# Fitting a helical minibinder to a GreA/GreB C-terminal domain

How can a small helical protein cover exposed hydrocarbon while satisfying the charges and backbone groups around it? That was the problem posed by this site on a transcription elongation factor GreA/GreB C-terminal domain-containing protein from Colwelliaceae, where nonpolar strand residues lay beside loops of mixed polarity.

Target sequence: MKKPKLIISHEDYDGLHSMIENEEFAPSHALLIDELERAKTVDKVKLPSNVVRMNSTVTFTMLSTQKTFALKLVYPKDTKETGTLSILTPVGSALIGLSIGQEIEWPLGNSKTTIVHIDSIEYSE

Starting 94-residue minibinder: NKEIKKLIKKFFKILKNFLKEIKKKQDEKGKQLIGLLIFLLEELEKDESDNYREEYYWIKEIYFAFKMSFPNADKKKFKKLDKILEKIKKKLNQ

Folding the sequences together gives this model.
């Protein structure tokens, strides 16, 4: 299924856009660029609480293996902390904008056999 | 291209072993991240297509996630992996 239109705060949109401008563009990054081009930006207070955003801790399950991970979605500059997942990874770029209970097909591999389920999201202001 | 395939296989082997070594030294959160990266490499390794350009970009993203999260790990291994990755890139652009 196609990923829905990204709803994102003005702050996160500007941060992601600035990050992409300073990185070497590659086909693997094209999905994030496309998401930002289609994004709806909102004030931070209007962003739904059940949606993955930058600096959210996301608990997700890989349905093929039933393995569960809890990792904080961050900008690359912040990946020095353990338990963080860069937005530039295939998983990171797939998670942003998803809601609790949503499933999305993992983009790695030509078979696309792995589905990711969003179990919970923790976000602190 | 047989040379690119050989380089990619070498990259997978070295990086996966490196990830396993670092994983042993991590707390639970670090183990979760490295476990995810190993899982991603293993899923990509199952890909038997000859789309080496796409494979190169996916291994690069996994590698950079690791390098950025553990920048003070074995720098000799980072240099070796960087060289292999550059060789793959050069072959793809020929």
């Amino acid at each position: 299924m196609k990923k829905p239109k990204l709803i994102i705060s003005h702050e996160d949109y500007d941060g992601l856009h600035s990050m992409i401008e300073n990185e070497e563009f590659a086909p693997s990054h094209a999905l994030l660029i496309d998401e930002l081009e289609r994004a709806k930006t909102v004030d931070k207070v209007k962003l739904p609480s059940n949606v993955v955003r930058m600096n959210s801790t996301v608990t997700f399950t890989m349905l093929s293996t039933q393995k569960t991970f809890a990792l904080k979605l961050v900008y690359p500059k912040d990946t020095k902390e353990t338990g963080t997942l860069s937005i530039l990874t295939p998983v990171g770029s797939a998670l942003i904008g998803l809601s609790i209970g949503q499933e999305i097909e993992w983009p790695l591999g030509n078979s696309k056999t792995t589905i990711v389920h969003i179990d919970s999201i923790e976000y602190s202001e | 291209n047989k040379e690119i395939k050989k380089l990619i296989k070498k990259f997978f082997k070295i990086l996966k072993n490196f990830l396993k070594e670092i994983k042993k030294k991590q707390d639970e959160k670090g183990k979760q991240l490295i476990g995810l990266l190993i899982f991603l490499l293993e899923e990509l390794e199952k890909d038997e297509s000859d789309n080496y350009r796409e494979e190169y970009y996916w291994i690069k993203e996994i590698y950079f996630a690791f390098k950025m999260s553990f920048p003070n790990a074995d720098k000799k291994k980072f240099k070796k992996l960087d060289k292999i990755l550059e060789k793959i890139k050069k072959k793809l652009n020929q």

At the start, the binder's second helix laid Leu33, Leu36 and Phe39 against the target's strands, while its third helix brought Trp58 against target Pro90 and Leu108. Each variant was made from the incumbent, the best design so far, and compared with it. All structures and binding effects came from computation rather than measurement.

## Glu54→Met

Predicted affinity was higher with Glu54→Met, which became the incumbent. Neither side chain at this third-helix position held a steady target contact, so the benefit may have been indirect. Elsewhere, binder Glu43 gained contact with target Leu108 and a salt bridge to Lys112, and binder Asp47 gained a hydrogen bond to the target's Asn110 backbone.

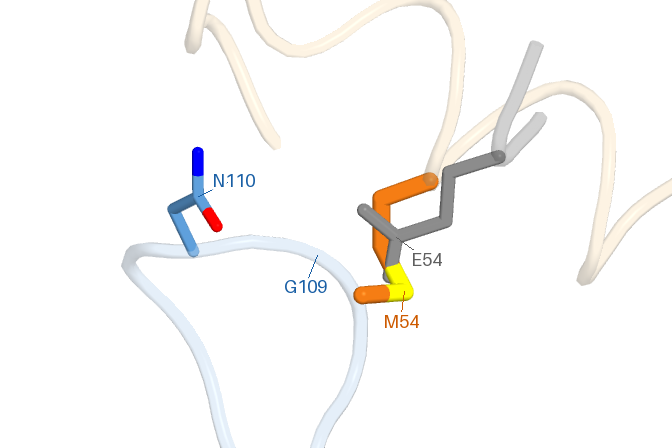
Glu54→Met near Gly109 and Asn110, with the old side chain gray, the new one orange and target residues blue. Each close-up shows one of several predicted models, with close polar atoms joined by dashes; the text counts only contacts that most of the models share.

## Leu36→Thr, Asp47→Asn and Trp58→Phe

Combining Leu36→Thr, Asp47→Asn and Trp58→Phe made predicted binding much weaker. In the incumbent, Leu36 rested on target Phe60, Phe69, Leu85 and Val91, the loop residue Asp47 hydrogen-bonded to target Asn110 and Ser111, and Trp58 met target Pro90 and Trp106. The variant could not be placed reliably, leaving lost nonpolar coverage as only a plausible explanation.

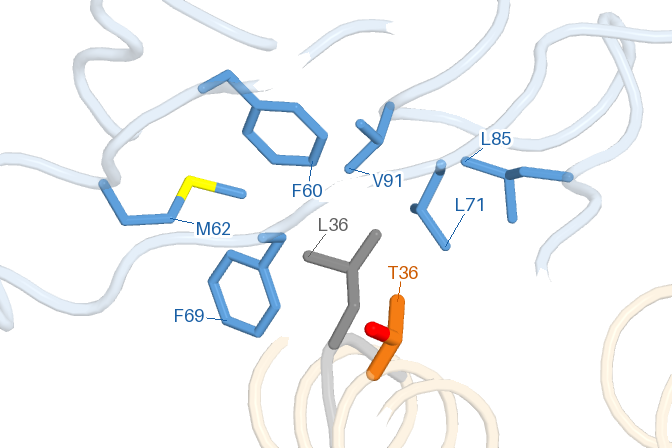
Leu36→Thr among target Phe60, Phe69, Leu85 and Val91.

## Leu36→Trp and Ile62→Tyr

Leu36→Trp with Ile62→Tyr lowered predicted affinity. Both added bulk, one on the target's nonpolar strand patch and the other where the third helix grazed target Pro90. Crowding was possible at either site, but no dependable model of the complex emerged to show it.

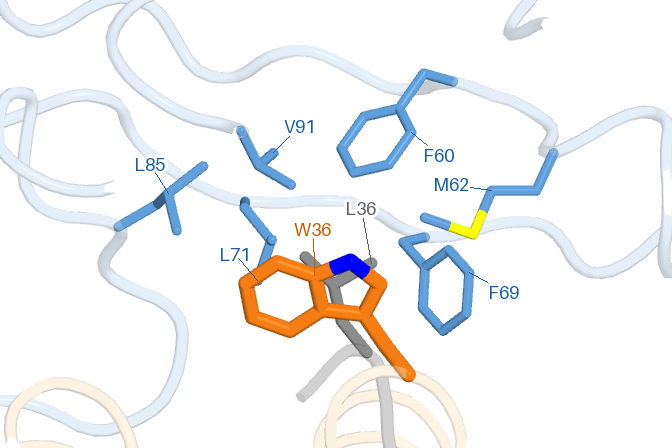
Leu36→Trp with target Phe60, Met62, Phe69 and Leu71.

## Lys29→Tyr and Gln32→Val

The second-helix pair Lys29→Tyr and Gln32→Val weakened predicted binding and left the binder's placement uncertain. Lys29 had lain against target Thr82 and Gly83, while Gln32 hydrogen-bonded to the target's Ala70 backbone. Valine's side chain cannot make that bond, which may have contributed.

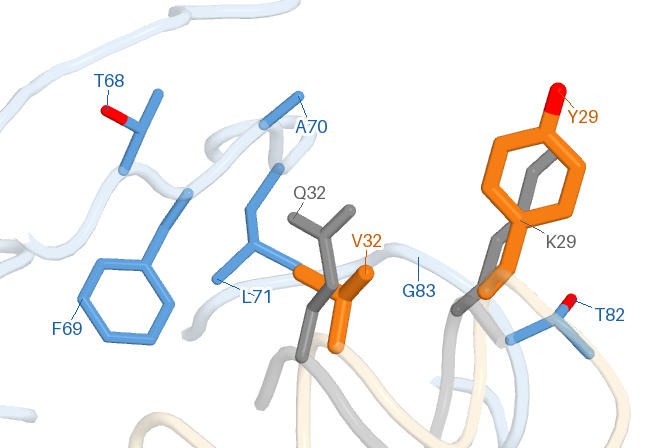
Gln32→Val and Lys29→Tyr near target Ala70, Thr82 and Gly83.

## Leu36→Pro and Trp58→Tyr

Predicted affinity was far lower for Leu36→Pro with Trp58→Tyr, and no trustworthy arrangement emerged. Proline lacks the backbone hydrogen that a helix needs, so it may have distorted the segment covering target Phe60 and Phe69. The effect of the smaller ring facing target Pro90 could not be separated out.

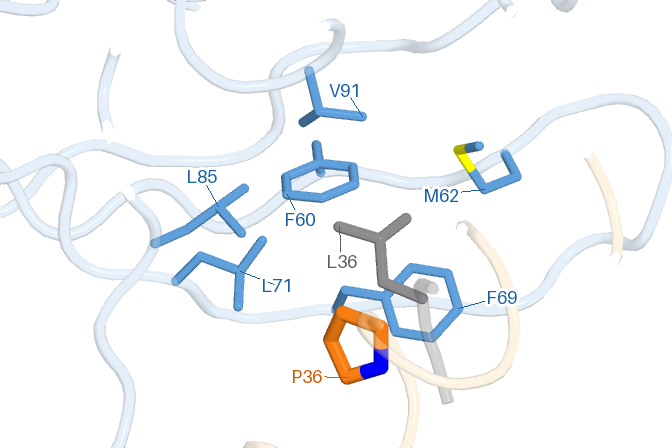
Leu36→Pro beside target Phe60, Phe69 and Leu85.

## Asp47→Asn and Ala65→Arg

Together, Asp47→Asn and Ala65→Arg gave weaker predicted binding. The first removed a negative charge beside the target loop bearing Lys112, and the second put a long cation where a third-helix methyl group had met target Thr89. Without a reliable structure, either remained a possible cause.

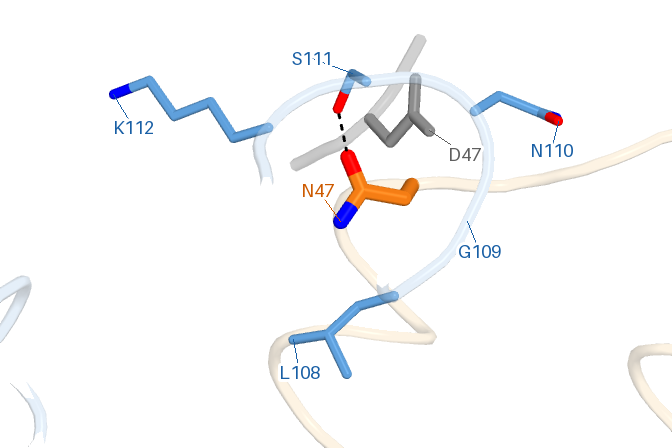
Asp47→Asn beside target Asn110, Ser111 and Lys112.

## Phe39→Tyr and Glu55→Thr

Phe39→Tyr with Glu55→Thr strengthened predicted binding, and both were carried forward. Tyr39 kept the ring's contacts with target Met62 and Thr65 while adding hydrogen bonds to Ser64 and Thr114. On the third helix, Thr55 hydrogen-bonded to target Asn110, where glutamate had lacked a steady partner. Both hydroxyls seemed to suit the site's polar rim.

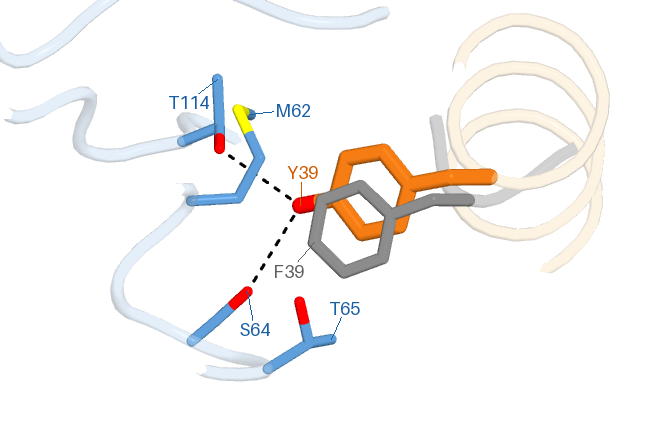
Phe39→Tyr with target Met62, Ser64, Thr65 and Thr114.

## Gln32→Leu and Met68→Leu

With Gln32→Leu and Met68→Leu, predicted affinity fell sharply. Leu32 touched target Phe69 and Ala70 but lost the backbone hydrogen bond, and binder Tyr39 lost its bonds to target Ser64 and Thr114. These losses apparently outweighed the closer contact and backbone hydrogen bond that Leu68, on the third helix, made with target Thr79.

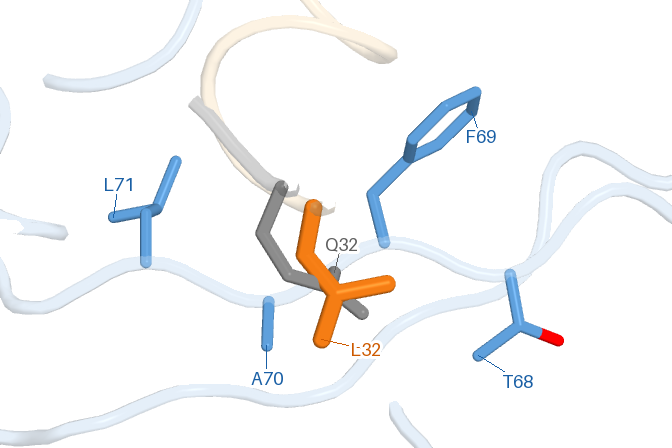
Gln32→Leu alongside target Thr68, Phe69, Ala70 and Leu71.

## Ile14→Asp, Lys46→Glu, Tyr57→Leu and Met68→Arg

The variant carrying Ile14→Asp, Lys46→Glu, Tyr57→Leu and Met68→Arg had higher predicted affinity and became the incumbent. Late in the second helix, Glu46 replaced a like charge beside target Lys112 with a salt bridge. Arg68 settled against target Pro76 and Thr79, which methionine had only brushed. Leu57 preserved contact with target Phe25 and Pro27, and first-helix position 14 stayed unengaged. The charge reversal offered a likely explanation but was not isolated.

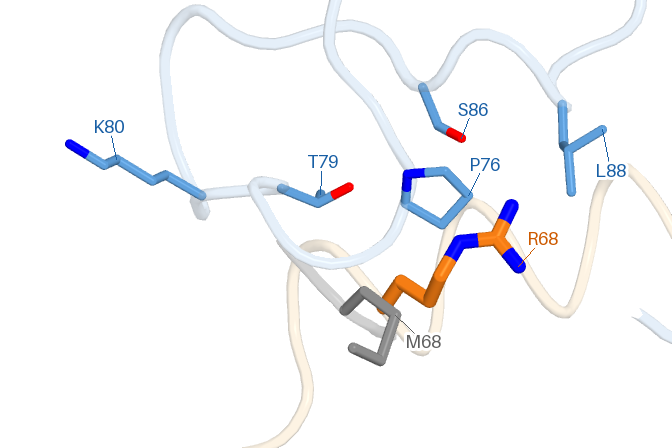
Met68→Arg near target Pro76, Thr79 and Lys80.

## Leu33→Val, Glu46→Arg and Ala65→Ser

Predicted binding was weaker after Leu33→Val, Glu46→Arg and Ala65→Ser. Arg46 put positive charge near target Lys112, and the salt bridges from binder positions 43 and 46 disappeared. Val33 still touched target Leu71 and Ser65 remained marginal, suggesting repulsion as the main cost.

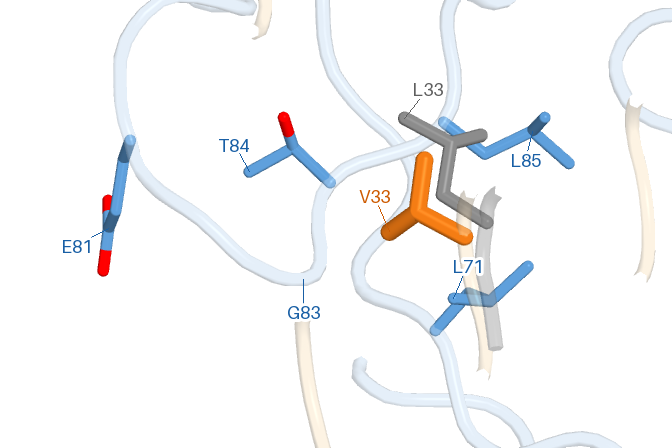
Leu33→Val near target Leu71, Gly83 and Leu85.

## Tyr39→Phe and Glu61→Ala

Pairing Tyr39→Phe with Glu61→Ala lowered predicted affinity. Phe39 gave up the hydrogen bonds to target Ser64 and Thr114. On the third helix, Ala61 lost glutamate's bond to target Ser28 and most of its reach toward Ala26, Leu88 and Pro90. Either loss could have mattered.

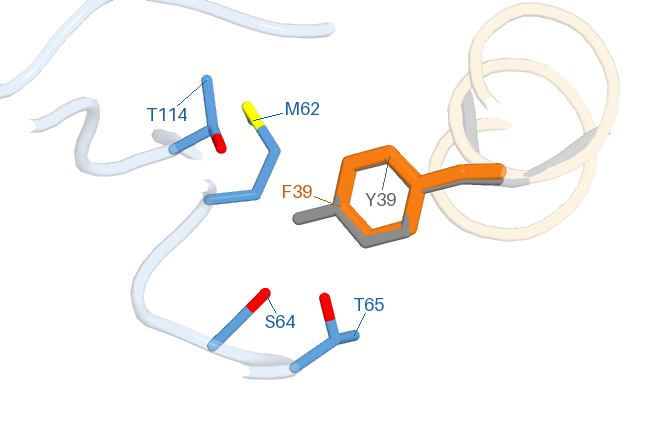
Tyr39→Phe with target Met62, Ser64, Thr65 and Thr114.

## Gly30→Ala, Glu61→Ala and Phe64→Lys

Gly30→Ala, Glu61→Ala and Phe64→Lys raised predicted affinity, and all were retained. Third-helix Lys64 formed a salt bridge with target Glu24, which phenylalanine had scarcely reached. Ala61 kept only target Pro90, and Ala30 skimmed target Thr82 and Gly83, perhaps also steadying the second helix. The gain came despite binder Tyr39 losing its hydrogen bonds, so neither those nor Glu61 appeared indispensable.

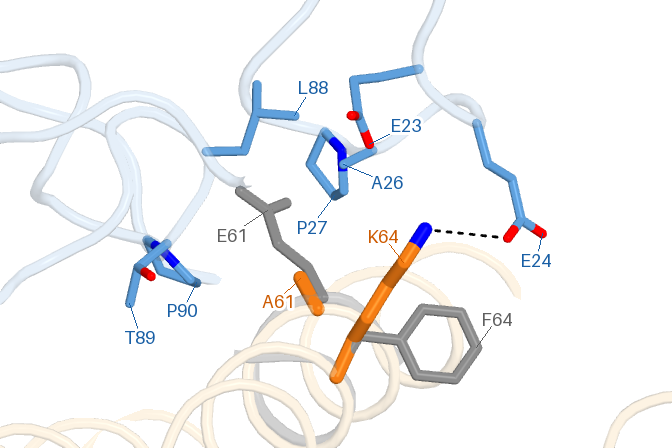
Glu61→Ala and Phe64→Lys near target Glu24, Ala26 and Pro90.

## Gly35→Tyr, Glu43→Trp, Trp58→Thr and Ala61→Leu

Predicted binding became far weaker with Gly35→Tyr, Glu43→Trp, Trp58→Thr and Ala61→Leu. The set removed a salt-bridge partner of target Lys112, deleted the ring spanning target Pro27, Pro90 and Leu108, and added bulk near target Phe69 and Pro90. The modelled complex was too uncertain to distinguish these possible costs.

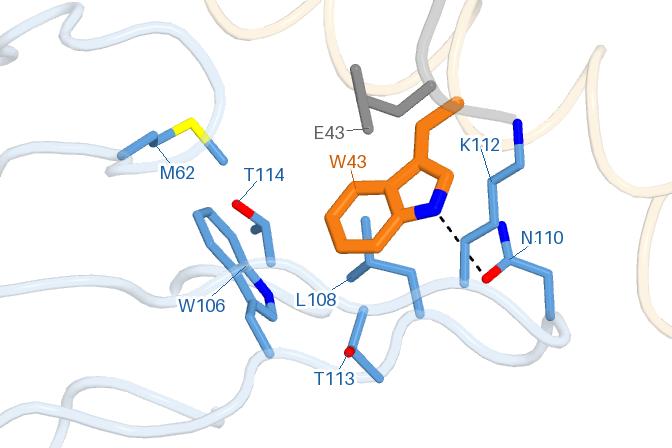
Glu43→Trp near target Trp106, Leu108 and Lys112.

## Lys25→Glu and Trp58→Tyr

Lys25→Glu with Trp58→Tyr produced stronger predicted binding and a new incumbent. Tyr58 still covered target Pro27, Pro90, Leu108 and Gly109, although it lost the Pro107 contact and the Gly109 backbone bond. Binder Tyr39 gained a hydrogen bond to target Thr65, while first-helix position 25 had no steady partner before or after. The contacts did not clearly explain the gain.

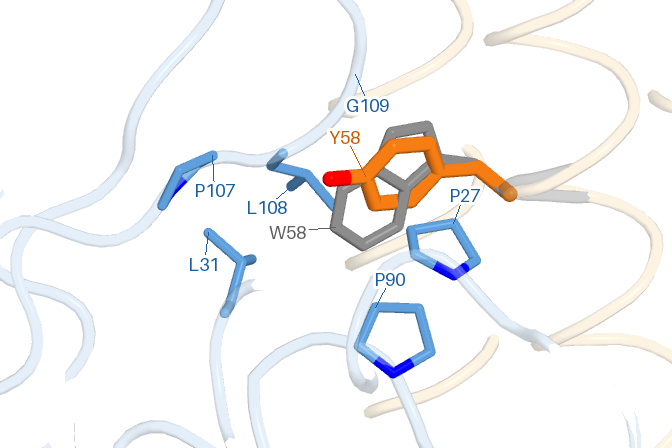
Trp58→Tyr among target Pro27, Pro90, Leu108 and Gly109.

## Leu36→Phe

Leu36→Phe left predicted affinity about the same, so leucine stayed. The ring retained target Phe60, Phe69, Leu71 and Leu85 and also reached Val91, but binder Asp27 and Ala30 lost hydrogen bonds to target Thr82. The patch apparently accepted a somewhat larger nonpolar group without net reward.

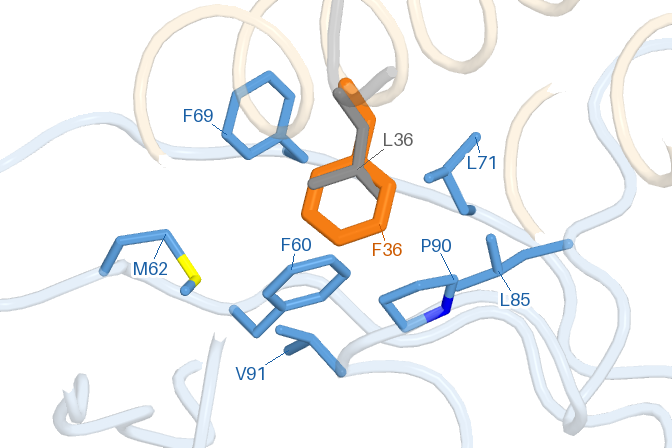
Leu36→Phe among target Phe60, Phe69, Leu71, Leu85 and Val91.

## Gln32→Val, Leu44→Tyr, Asn51→Ser and Tyr58→Leu

Gln32→Val, Leu44→Tyr, Asn51→Ser and Tyr58→Leu greatly lowered predicted affinity, leaving no credible placement. The binder lost the amide that bonded to target Ala70 and the ring beside target Pro90. Its loop residue facing target Asn110 also shortened, and a side chain grazing target Leu108 grew. Any of these might have contributed.

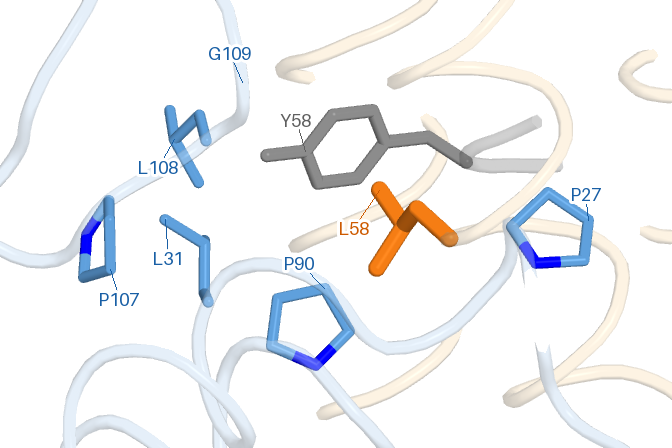
Tyr58→Leu near target Pro27, Pro90 and Leu108.

## Tyr58→Ile and Arg68→Lys

For Tyr58→Ile with Arg68→Lys, predicted binding was much weaker. Arg68 had touched target Pro76 and formed a salt bridge with Glu23. Lysine preserved the charge, whereas isoleucine offered no flat face to the target's prolines. Ring loss therefore seemed the likelier cause, though the variant's geometry remained unresolved.

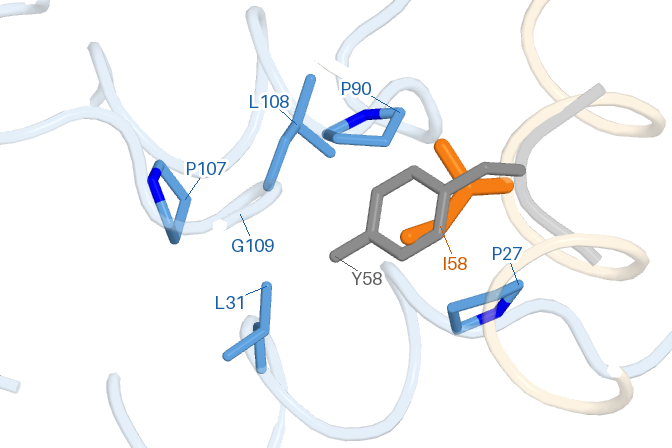
Tyr58→Ile near target Pro27, Leu31 and Pro90.

## Glu46→Ile and Ser69→His

Predicted affinity dropped with Glu46→Ile and Ser69→His. Where third-helix Ser69 had hardly met target Thr79, histidine contacted Thr79, Thr84 and Leu85 and hydrogen-bonded to Thr84 and the Ser86 backbone. However, Ile46 lost the salt bridge to target Lys112, and binder Tyr39 lost its bond to target Thr65. The added contacts apparently could not compensate.

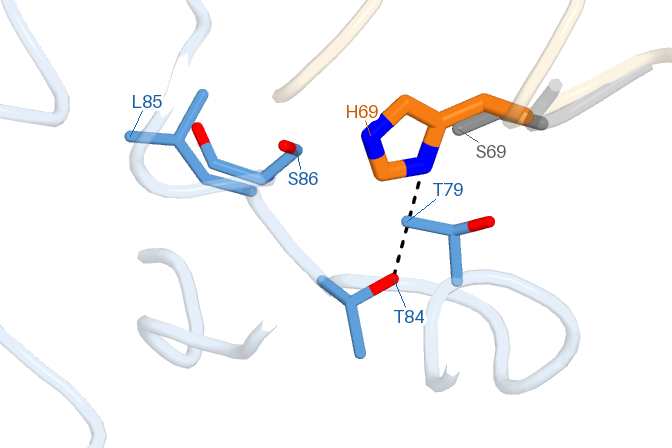
Ser69→His with target Thr79, Thr84, Leu85 and Ser86.

## Lys29→Tyr and Gln32→Tyr

Lys29→Tyr and Gln32→Tyr together made predicted binding far weaker. Bulky rings replaced the lysine against target Thr82 and the glutamine bonded to the target's Ala70 backbone. Tyrosine probably could not reproduce the amide's geometry, but there was no reliable complex to confirm this.

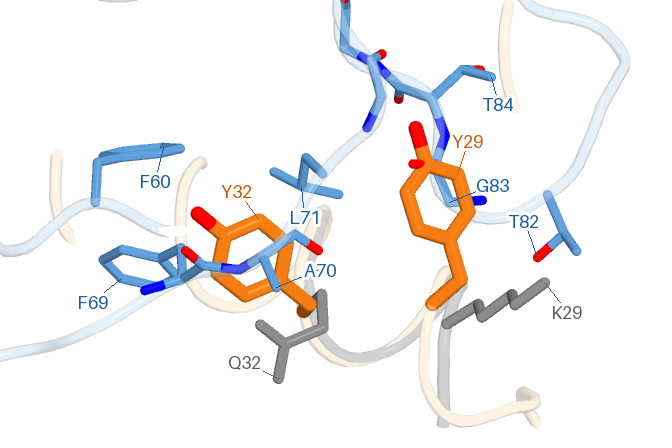
Gln32→Tyr and Lys29→Tyr, laid onto the earlier design's pose, near target Ala70, Leu71 and Thr82.

## The resulting design and what the predictions favored

The best design was the incumbent established by Lys25→Glu and Trp58→Tyr. It also carried Ile14→Asp, Gly30→Ala, Phe39→Tyr, Lys46→Glu, Glu54→Met, Glu55→Thr, Tyr57→Leu, Glu61→Ala, Phe64→Lys and Met68→Arg. Its predicted affinity was far higher than the starting design's, and its interface was modelled with confidence.

Final sequence: NKEIKKLIKKFFKDLKNFLKEIKKEQDEKAKQLIGLLIYLLEELEEDESDNYRMTYLYIKAIYKAFKRSFPNADKKKFKKLDKILEKIKKKLNQ

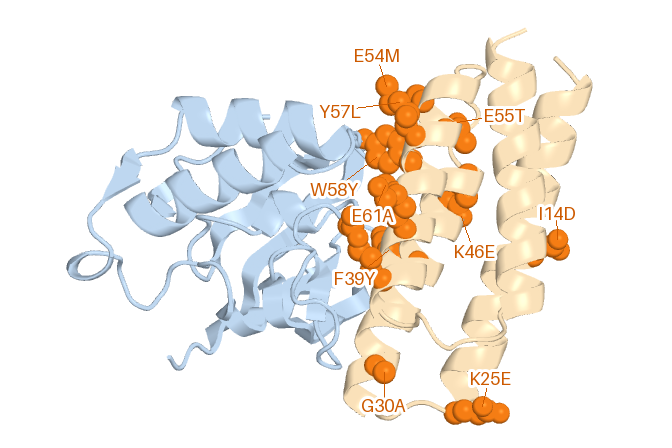
The final complex, with the target pale blue, the binder pale orange and side chains that differ from the start as orange spheres.

The predictions favored a nonpolar center. That meant leucine or phenylalanine at binder position 36 against target Phe60, Phe69, Leu71 and Leu85, and tyrosine at 39 beside target Met62 and Thr65. At binder position 58, they favored tyrosine or tryptophan against target Pro27, Pro90 and Leu108.

Around that center, they favored matched polar groups. Binder Gln32 met the target's Ala70 backbone, and binder Asp47 bonded to the target's Asn110–Ser111 loop. Glutamates at binder positions 43 and 46 paired with target Lys112, while binder Lys64 and Arg68 paired with target Glu24 and Glu23.

The predictions disfavored variants that replaced binder Gln32, removed the acids facing target Lys112, put a nonaromatic residue at binder position 58, or placed threonine, proline or tryptophan at 36. Because those mutations all came with others, each remained an inferred liability.